The target is a bacterial carrier domain-containing protein, with the sequence: MTAPSADILRNDVDEIIRRIRPDFKGEIKDADRLREDIGLDSLHAMELLSAVTEKYELDVDIEEVQEVKTVGDVVNFLTTTMG

The starting design is a 75-residue minibinder, with the sequence: SEEEREERRRRRRILREELRQLRRERREFRRELRRRRAGGGGPPPPEDERDRDERVFRAFFRRYNEIRQRLRQVR

Predicted structure:
């Protein structure tokens, strides 16, 4: 397997979220919803998708990721797309 | 033939260069958005400015996926 582990992916996702919302306080949890709990609007979500697809050189259709709702969903999407 | 392989290598090189340029443009656009949203004084942007920014991102993703798909087809 050439993809990073889920733990590594989660750390990368956390780092990107902190960069997008530097004012967000508290622990980021898998169950946190990107919009409702972390407060990412649609433009923030596109920034997140842009950063992760660039970092891992992924080919994703933005329409495919509309079902991604939580931080854990992001990691699962990355794991599945790379796996 | 070897001529066909050399042409495919050339096309792959060109497409990879286009991907690198597109990545730079998308990254710069993302940084610009962050500057406008984090450091801006004044009123929040109007809704249609936000919609325009979303369309720009979608266009970057389409172009990126298109180039990656062509790169795969070159083999």
């Amino acid at each position: 397997m050439t993809a990073p582990s889920a733990d590594i992916l989660r750390n990368d996702v956390d780092e990107i979220i902190r960069r997008i919302r530097p004012d967000f306080k508290g622990e980021i949890k898998d169950a946190d919803r990107l919009r409702e709990d972390i407060g990412l609007d649609s433009l923030h979500a596109m920034e997140l998708l842009s950063a992760v697809t660039e970092k891992y050189e992924l080919d994703v259709d933005i329409e495919e990721v509309q079902e991604v709702k939580t931080v854990g969903d992001v990691v699962n999407f990355l794991t599945t797309t790379m796996g | 033939s070897e001529e066909e392989r050399e042409e495919r290598r050339r096309r792959r090189r060109i497409l990879r260069e286009e991907l690198r340029q597109l990545r730079r443009e998308r990254r710069e656009f993302r940084r610009e958005l962050r500057r406008r949203r984090a450091g801006g004084g004044g009123p929040p942007p109007p809704e249609d400015e936000r919609d325009r920014d979303e369309r720009v991102f979608r266009a970057f993703f389409r172009r990126y996926n298109e180039i990656r798909q062509r790169l795969r087809q070159v083999r």

The site on the target is largely helical. It combines hydrophobic residues (L43, M46, L49, V60, I62) with the small hydroxyl side chains of S42, S50 and T53, and with many acidic residues, including D41, E47, E54, E57, D59 and E63. The binder has two helices joined by a loop, and at the outset it cannot be placed reliably on the target. All structures and binding effects described here, however plausible, are computed rather than measured.

## Candidate 1: F61E

F61E, in the binder's second helix, is predicted to impair binding. A carboxylate replaces an aromatic ring, but neither design has a dependable pose, so contacts cannot explain the result. The starting design remains the parent sequence, the best so far and the base for the next mutation.

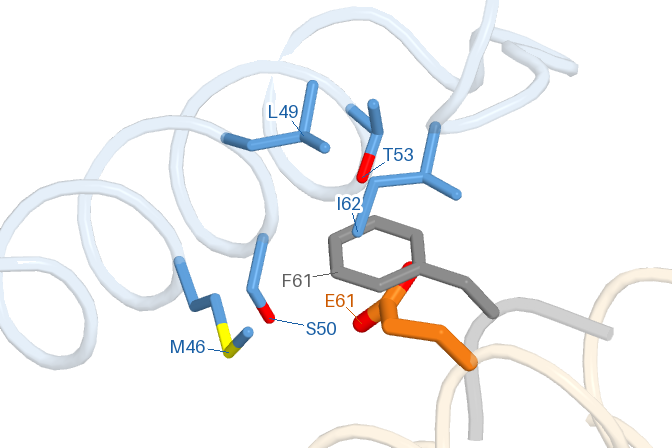
F61E, with the old side chain in gray, the new one in orange, and target M46, L49, S50, T53 and I62 in blue. These views use one predicted model apiece and draw its polar contacts as dashes; the text counts only contacts that most of the models share.

## Candidate 2: Y64W and N65Y

Together, Y64W and N65Y leave predicted affinity about the same. The added aromatic bulk on the second helix produces no defined binding mode, and neither mutation is kept.

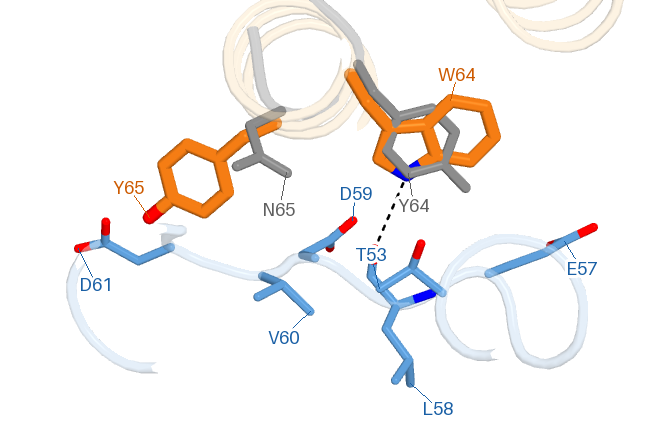
Y64W and N65Y, with target T53, E57, L58, D59 and V60.

## Candidate 3: D53E, F57Y and Y64Q

The combination of D53E, F57Y and Y64Q is predicted to be harmless, but no help. Lengthening an acid, adding a hydroxyl and exchanging a ring for an amide, all on the second helix, leave the binder's placement uncertain. The parent sequence stands.

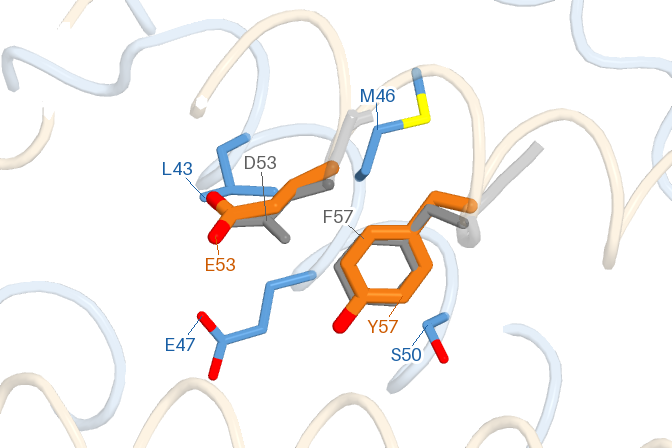
D53E and F57Y, with target L43, M46, E47 and S50.

## Candidate 4: R26M

With R26M, predicted affinity rises sharply. The binder now takes up a defined pose, in which M26 on the first helix rests against target S50. A flexible, uncharged side chain may be easier to bury here than arginine, although there is no reliable earlier pose for comparison. This candidate becomes the parent sequence.

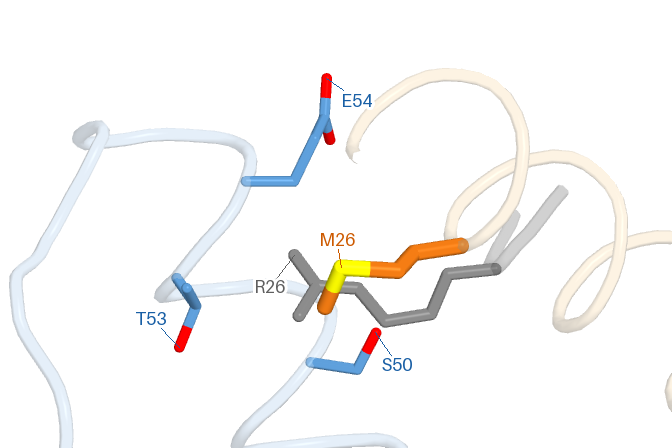
R26M, with target S50, T53 and E54.

## Candidate 5: R68M

R68M is predicted to be harmful. R68, on the second helix, lies against target D59 and forms a salt bridge with it. Methionine touches target D59 and V60 but cannot pair with the charge, and the binder docks differently. The lost salt bridge is a likely cause, and the mutation is discarded.

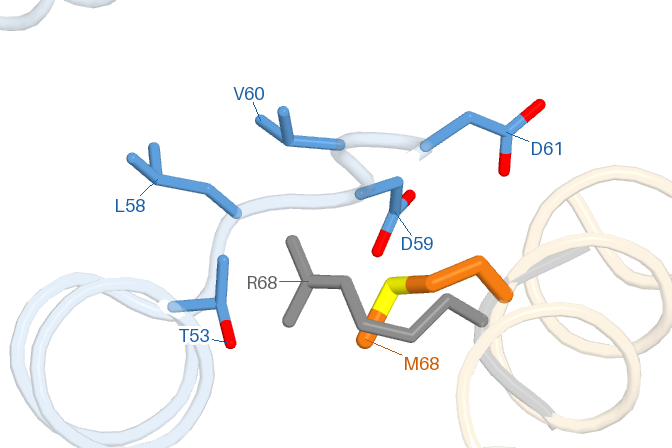
R68M, with the old binder laid onto the new pose and target L58, D59 and V60 drawn.

## Candidate 6: F61Y

Predicted affinity holds roughly steady with F61Y. F61 contacts target L49 and S50. Tyrosine reaches target M46, L49, T53, V60 and I62, and hydrogen-bonds to T53 and the backbone of L49 and S50. Elsewhere, binder R27 meets target E54, but binder R50 loses its salt bridge to target D41, and binder E54 and R58 leave target M46. These gains and losses may cancel, and F61 stays.

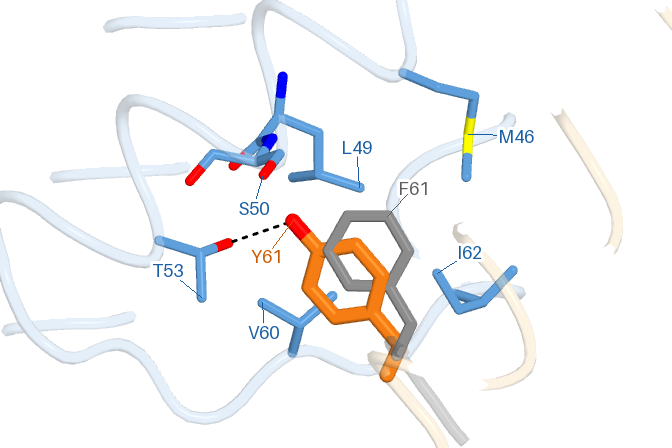
F61Y, with target M46, L49, S50, T53, V60 and I62.

## Candidate 7: E54A

E54A is predicted to make little difference. Binder E54, on the second helix, hydrogen-bonds to target S42 and lies against L43 and M46, which alanine only grazes. New contacts may compensate: binder R27 touches target E54, and binder R37 bonds to the backbone of target I20. The mutation is not kept.

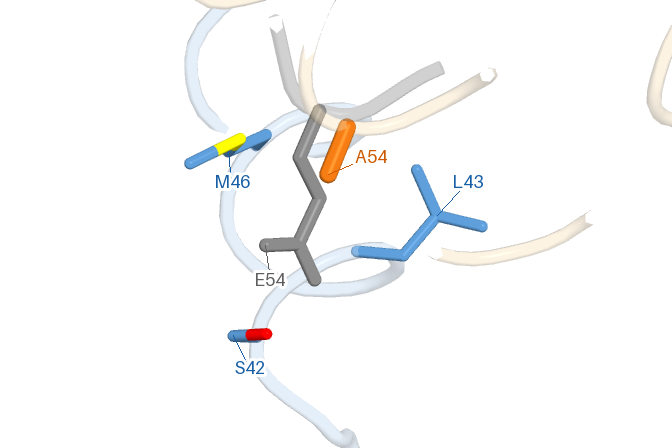
E54A, with target S42, L43 and M46.

## Candidate 8: M26T and F61I

When M26T accompanies F61I, predicted affinity falls. T26 scarcely reaches target S50, while I61 keeps target L49 and exchanges S50 for I62. Binder R23 also loses target E57, and binder R30 loses its packing against target S50 and A51. The shorter, branched side chains may fill the interface less well, but their effects cannot be separated. Both are dropped.

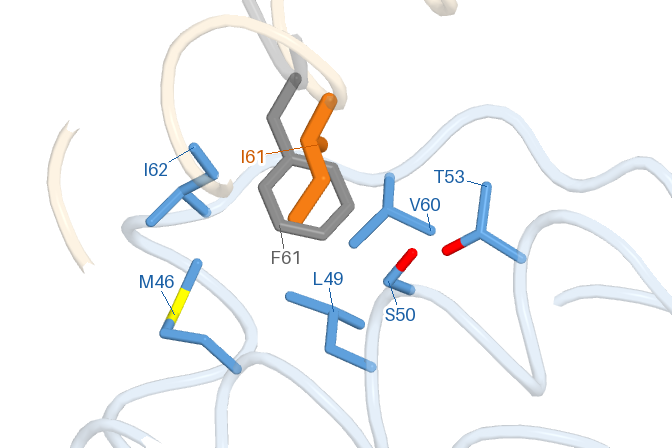
F61I, with target L49, S50, T53, V60 and I62.

## Candidate 9: R37Y, R68M and R72N

R37Y, R68M and R72N together are predicted to impair binding severely. In the parent sequence, R37 on the first helix hydrogen-bonds to target H44 and pairs with target E47, while binder R68 and R72 form salt bridges with target D59. Without these arginines no reliable pose remains, plausibly because the acidic site loses complementary charge. The candidate is rejected.

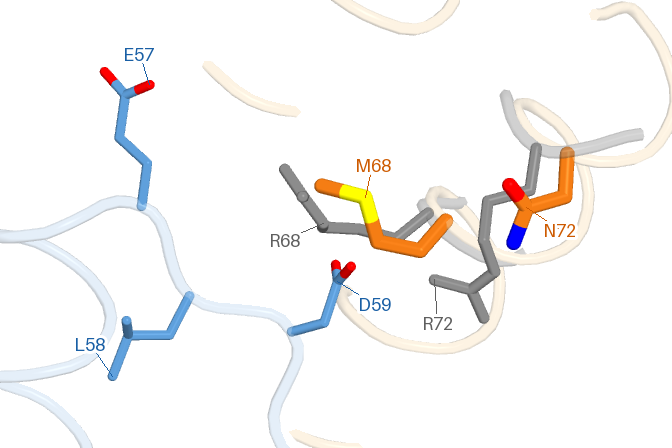
R68M and R72N, with the variant laid onto the earlier pose beside target E57, L58 and D59.

## Candidate 10: R68Y and Q69R

The pair R68Y and Q69R is predicted to be helpful. Y68 gives up the salt bridge but lies against target L58 and D59 and hydrogen-bonds to the backbone of E57 and L58. Unlike methionine, tyrosine thus offers a substitute polar anchor. R69 has no persistent contact, though its charge could contribute. Binder R27 gains target E54, while links from binder R50, R58 and N65 to target D41, I62 and V60, respectively, are lost. Both mutations enter the parent sequence.

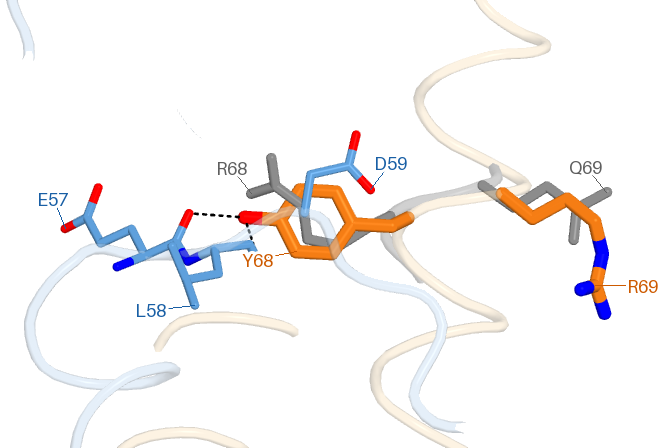
R68Y and Q69R, with target E57, L58 and D59.

## Candidate 11: R30L, E47R and Y64Q

Predicted affinity rises with R30L, E47R and Y64Q. R30, on the first helix, engages target E47, S50, A51 and E54, whereas leucine touches only E47. Binder Q64 hydrogen-bonds to target T53, replacing tyrosine's packing there and its bond to the backbone of target L58. Binder R47 has no lasting contact, but the charge reversal may suit an acidic target.

The pose also shifts: binder R16 pairs with target E57, binder L33 moves from target E47 to L43, and binder R34 bonds to the backbone of target I20, while binder R23 and R27 lose contacts. No single mutation can be credited, and all are carried forward.

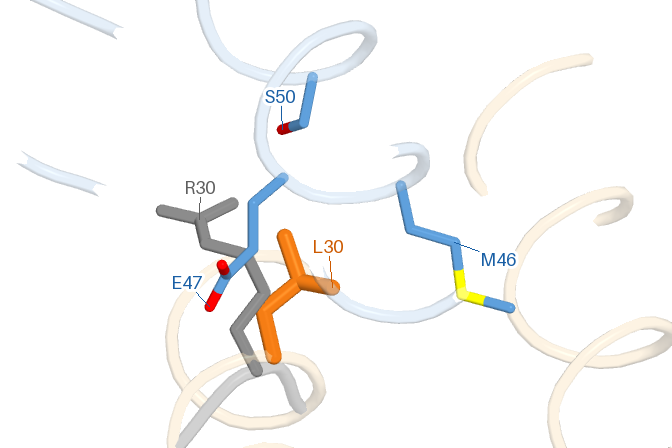
R30L, with the old binder laid onto the new pose and target M46, E47 and S50 drawn.

## Candidate 12: R69A and R72N

R69A with R72N is predicted to be very harmful. In the current parent sequence, both arginines form salt bridges from the end of the second helix to target D59. Alanine only brushes that residue, asparagine has no stable partner, and binder R16 loses its bridge to target E57. Positive charge near D59 appears to matter, and the arginines stay.

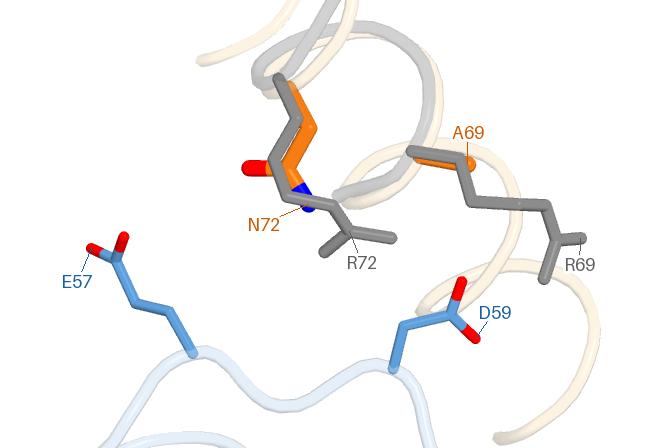
R69A and R72N, with target E57 and D59.

## Candidate 13: R37H

With R37H, predicted affinity falls steeply. R37 now hydrogen-bonds to target S42, whereas the shorter histidine finds no steady partner. Binder L30 gains target M46, but binder R34 loses target I20, and the backbone bonds from binder G39 and G41 to target H44 and D41 disappear. R37, which is retained, may hold the adjoining loop against the target.

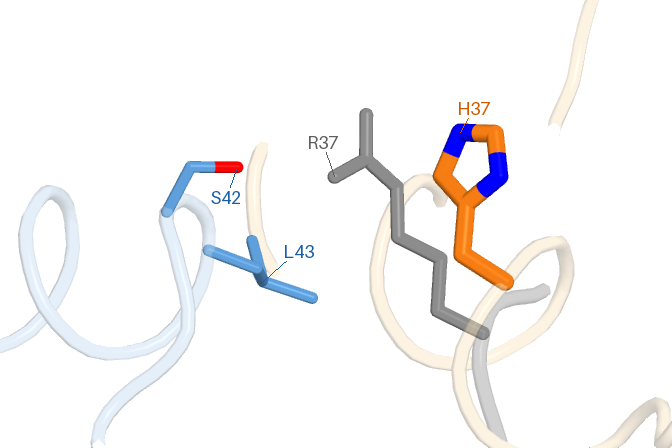
R37H, with target S42 and L43.

## Candidate 14: R16Y

R16Y is predicted to improve binding. Local contacts do not explain this, since the first helix loses a salt bridge to target E57 and tyrosine makes no consistent contact. The benefit may be indirect: binder L30 and R34 gain packing against target M46 and E47, and binder N65 trades packing for a hydrogen bond with target D59. Meanwhile, binder R58 leaves target I62, and binder Q64 loses its bond to target T53. R16Y joins the parent sequence.

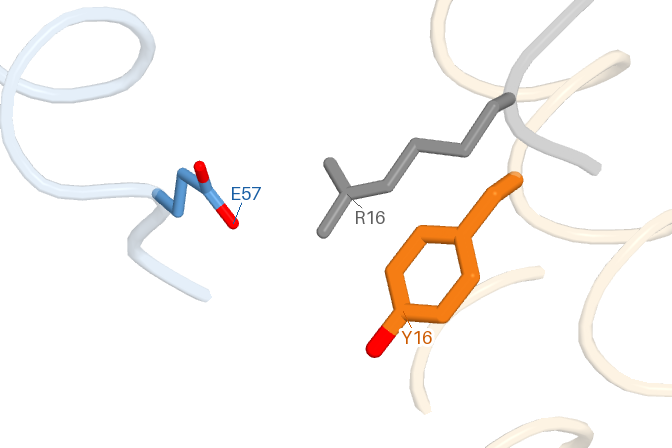
R16Y, with target E57.

## Candidate 15: F61Y

On this parent sequence, F61Y is again predicted to be neutral. Either ring sits against target L49, T53, V60 and I62, and tyrosine adds a hydrogen bond to T53. The ring's packing seems to matter more than the hydroxyl, and F61 is retained.

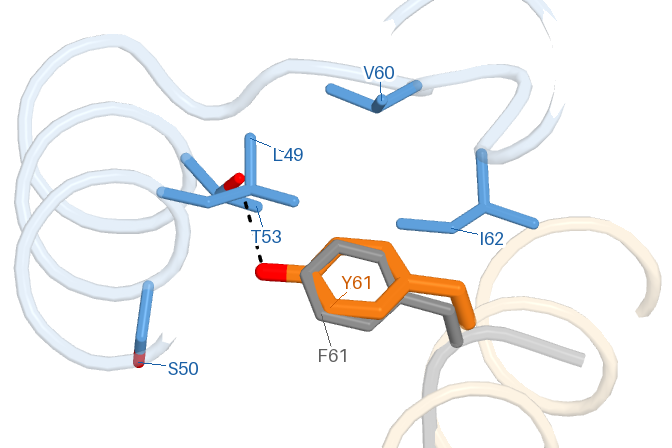
F61Y, with target L49, T53, V60 and I62.

## Candidate 16: E54A

E54A is now predicted to impair binding greatly. Glutamate and alanine both merely graze target M46, so direct contacts offer no explanation. Elsewhere, the salt bridge to target E54 passes from binder R27 to R23, and binder R34 loses its bond to target I20 and its packing against target E47. Binder R58 and Q64 regain target I62 and T53. The glutamate may help position the helices in this pose, and it is kept.

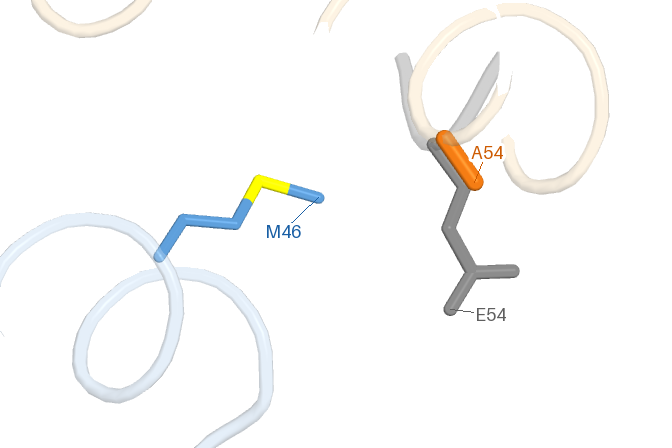
E54A, with target M46.

## The resulting design

The best design is candidate 14, which carries R16Y, R26M, R30L, E47R, Y64Q, R68Y and Q69R. It has a confidently modelled interface and is predicted to bind far better than the starting design.

Its sequence is: SEEEREERRRRRRILYEELRQLRREMREFLRELRRRRAGGGGPPPPRDERDRDERVFRAFFRRQNEIYRRLRQVR

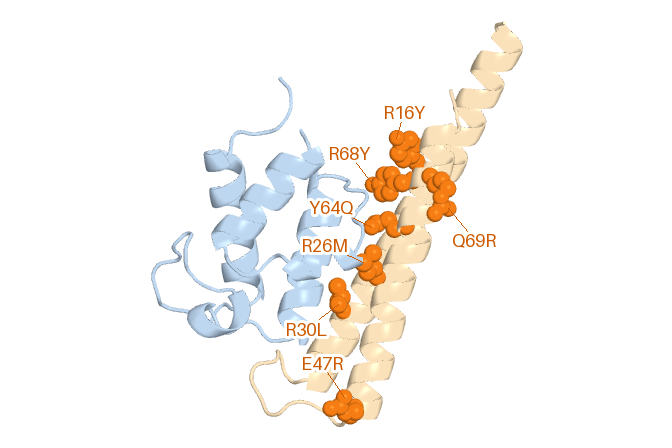
The final complex, with the target in pale blue, the binder in pale orange, and side chains that differ from the start as orange spheres.

The predictions favor a hydrophobic center flanked by arginines. Binder F57 and F61 cover target M46, L49, V60 and I62, with phenylalanine or tyrosine serving about equally at position 61, while binder L30 and L33 meet target M46 and L43. Methionine is favored over arginine at binder position 26, although it is not among the final contacts. Position 68 appears to need a side chain that both packs and makes a polar bond, as tyrosine does.

Around this center, binder R27, R34, R58 and R72 pair with target E54, E47, E63 and D59, respectively. Binder R37, N65 and the loop glycines G39 and G41 supply hydrogen bonds. The predictions argue against stripping positive charge from binder positions 69 and 72 together, and against histidine at 37, glutamate at 61 or methionine at 68. They also favor keeping binder E54, whose replacement is tolerated in one parent sequence but costly in the final one.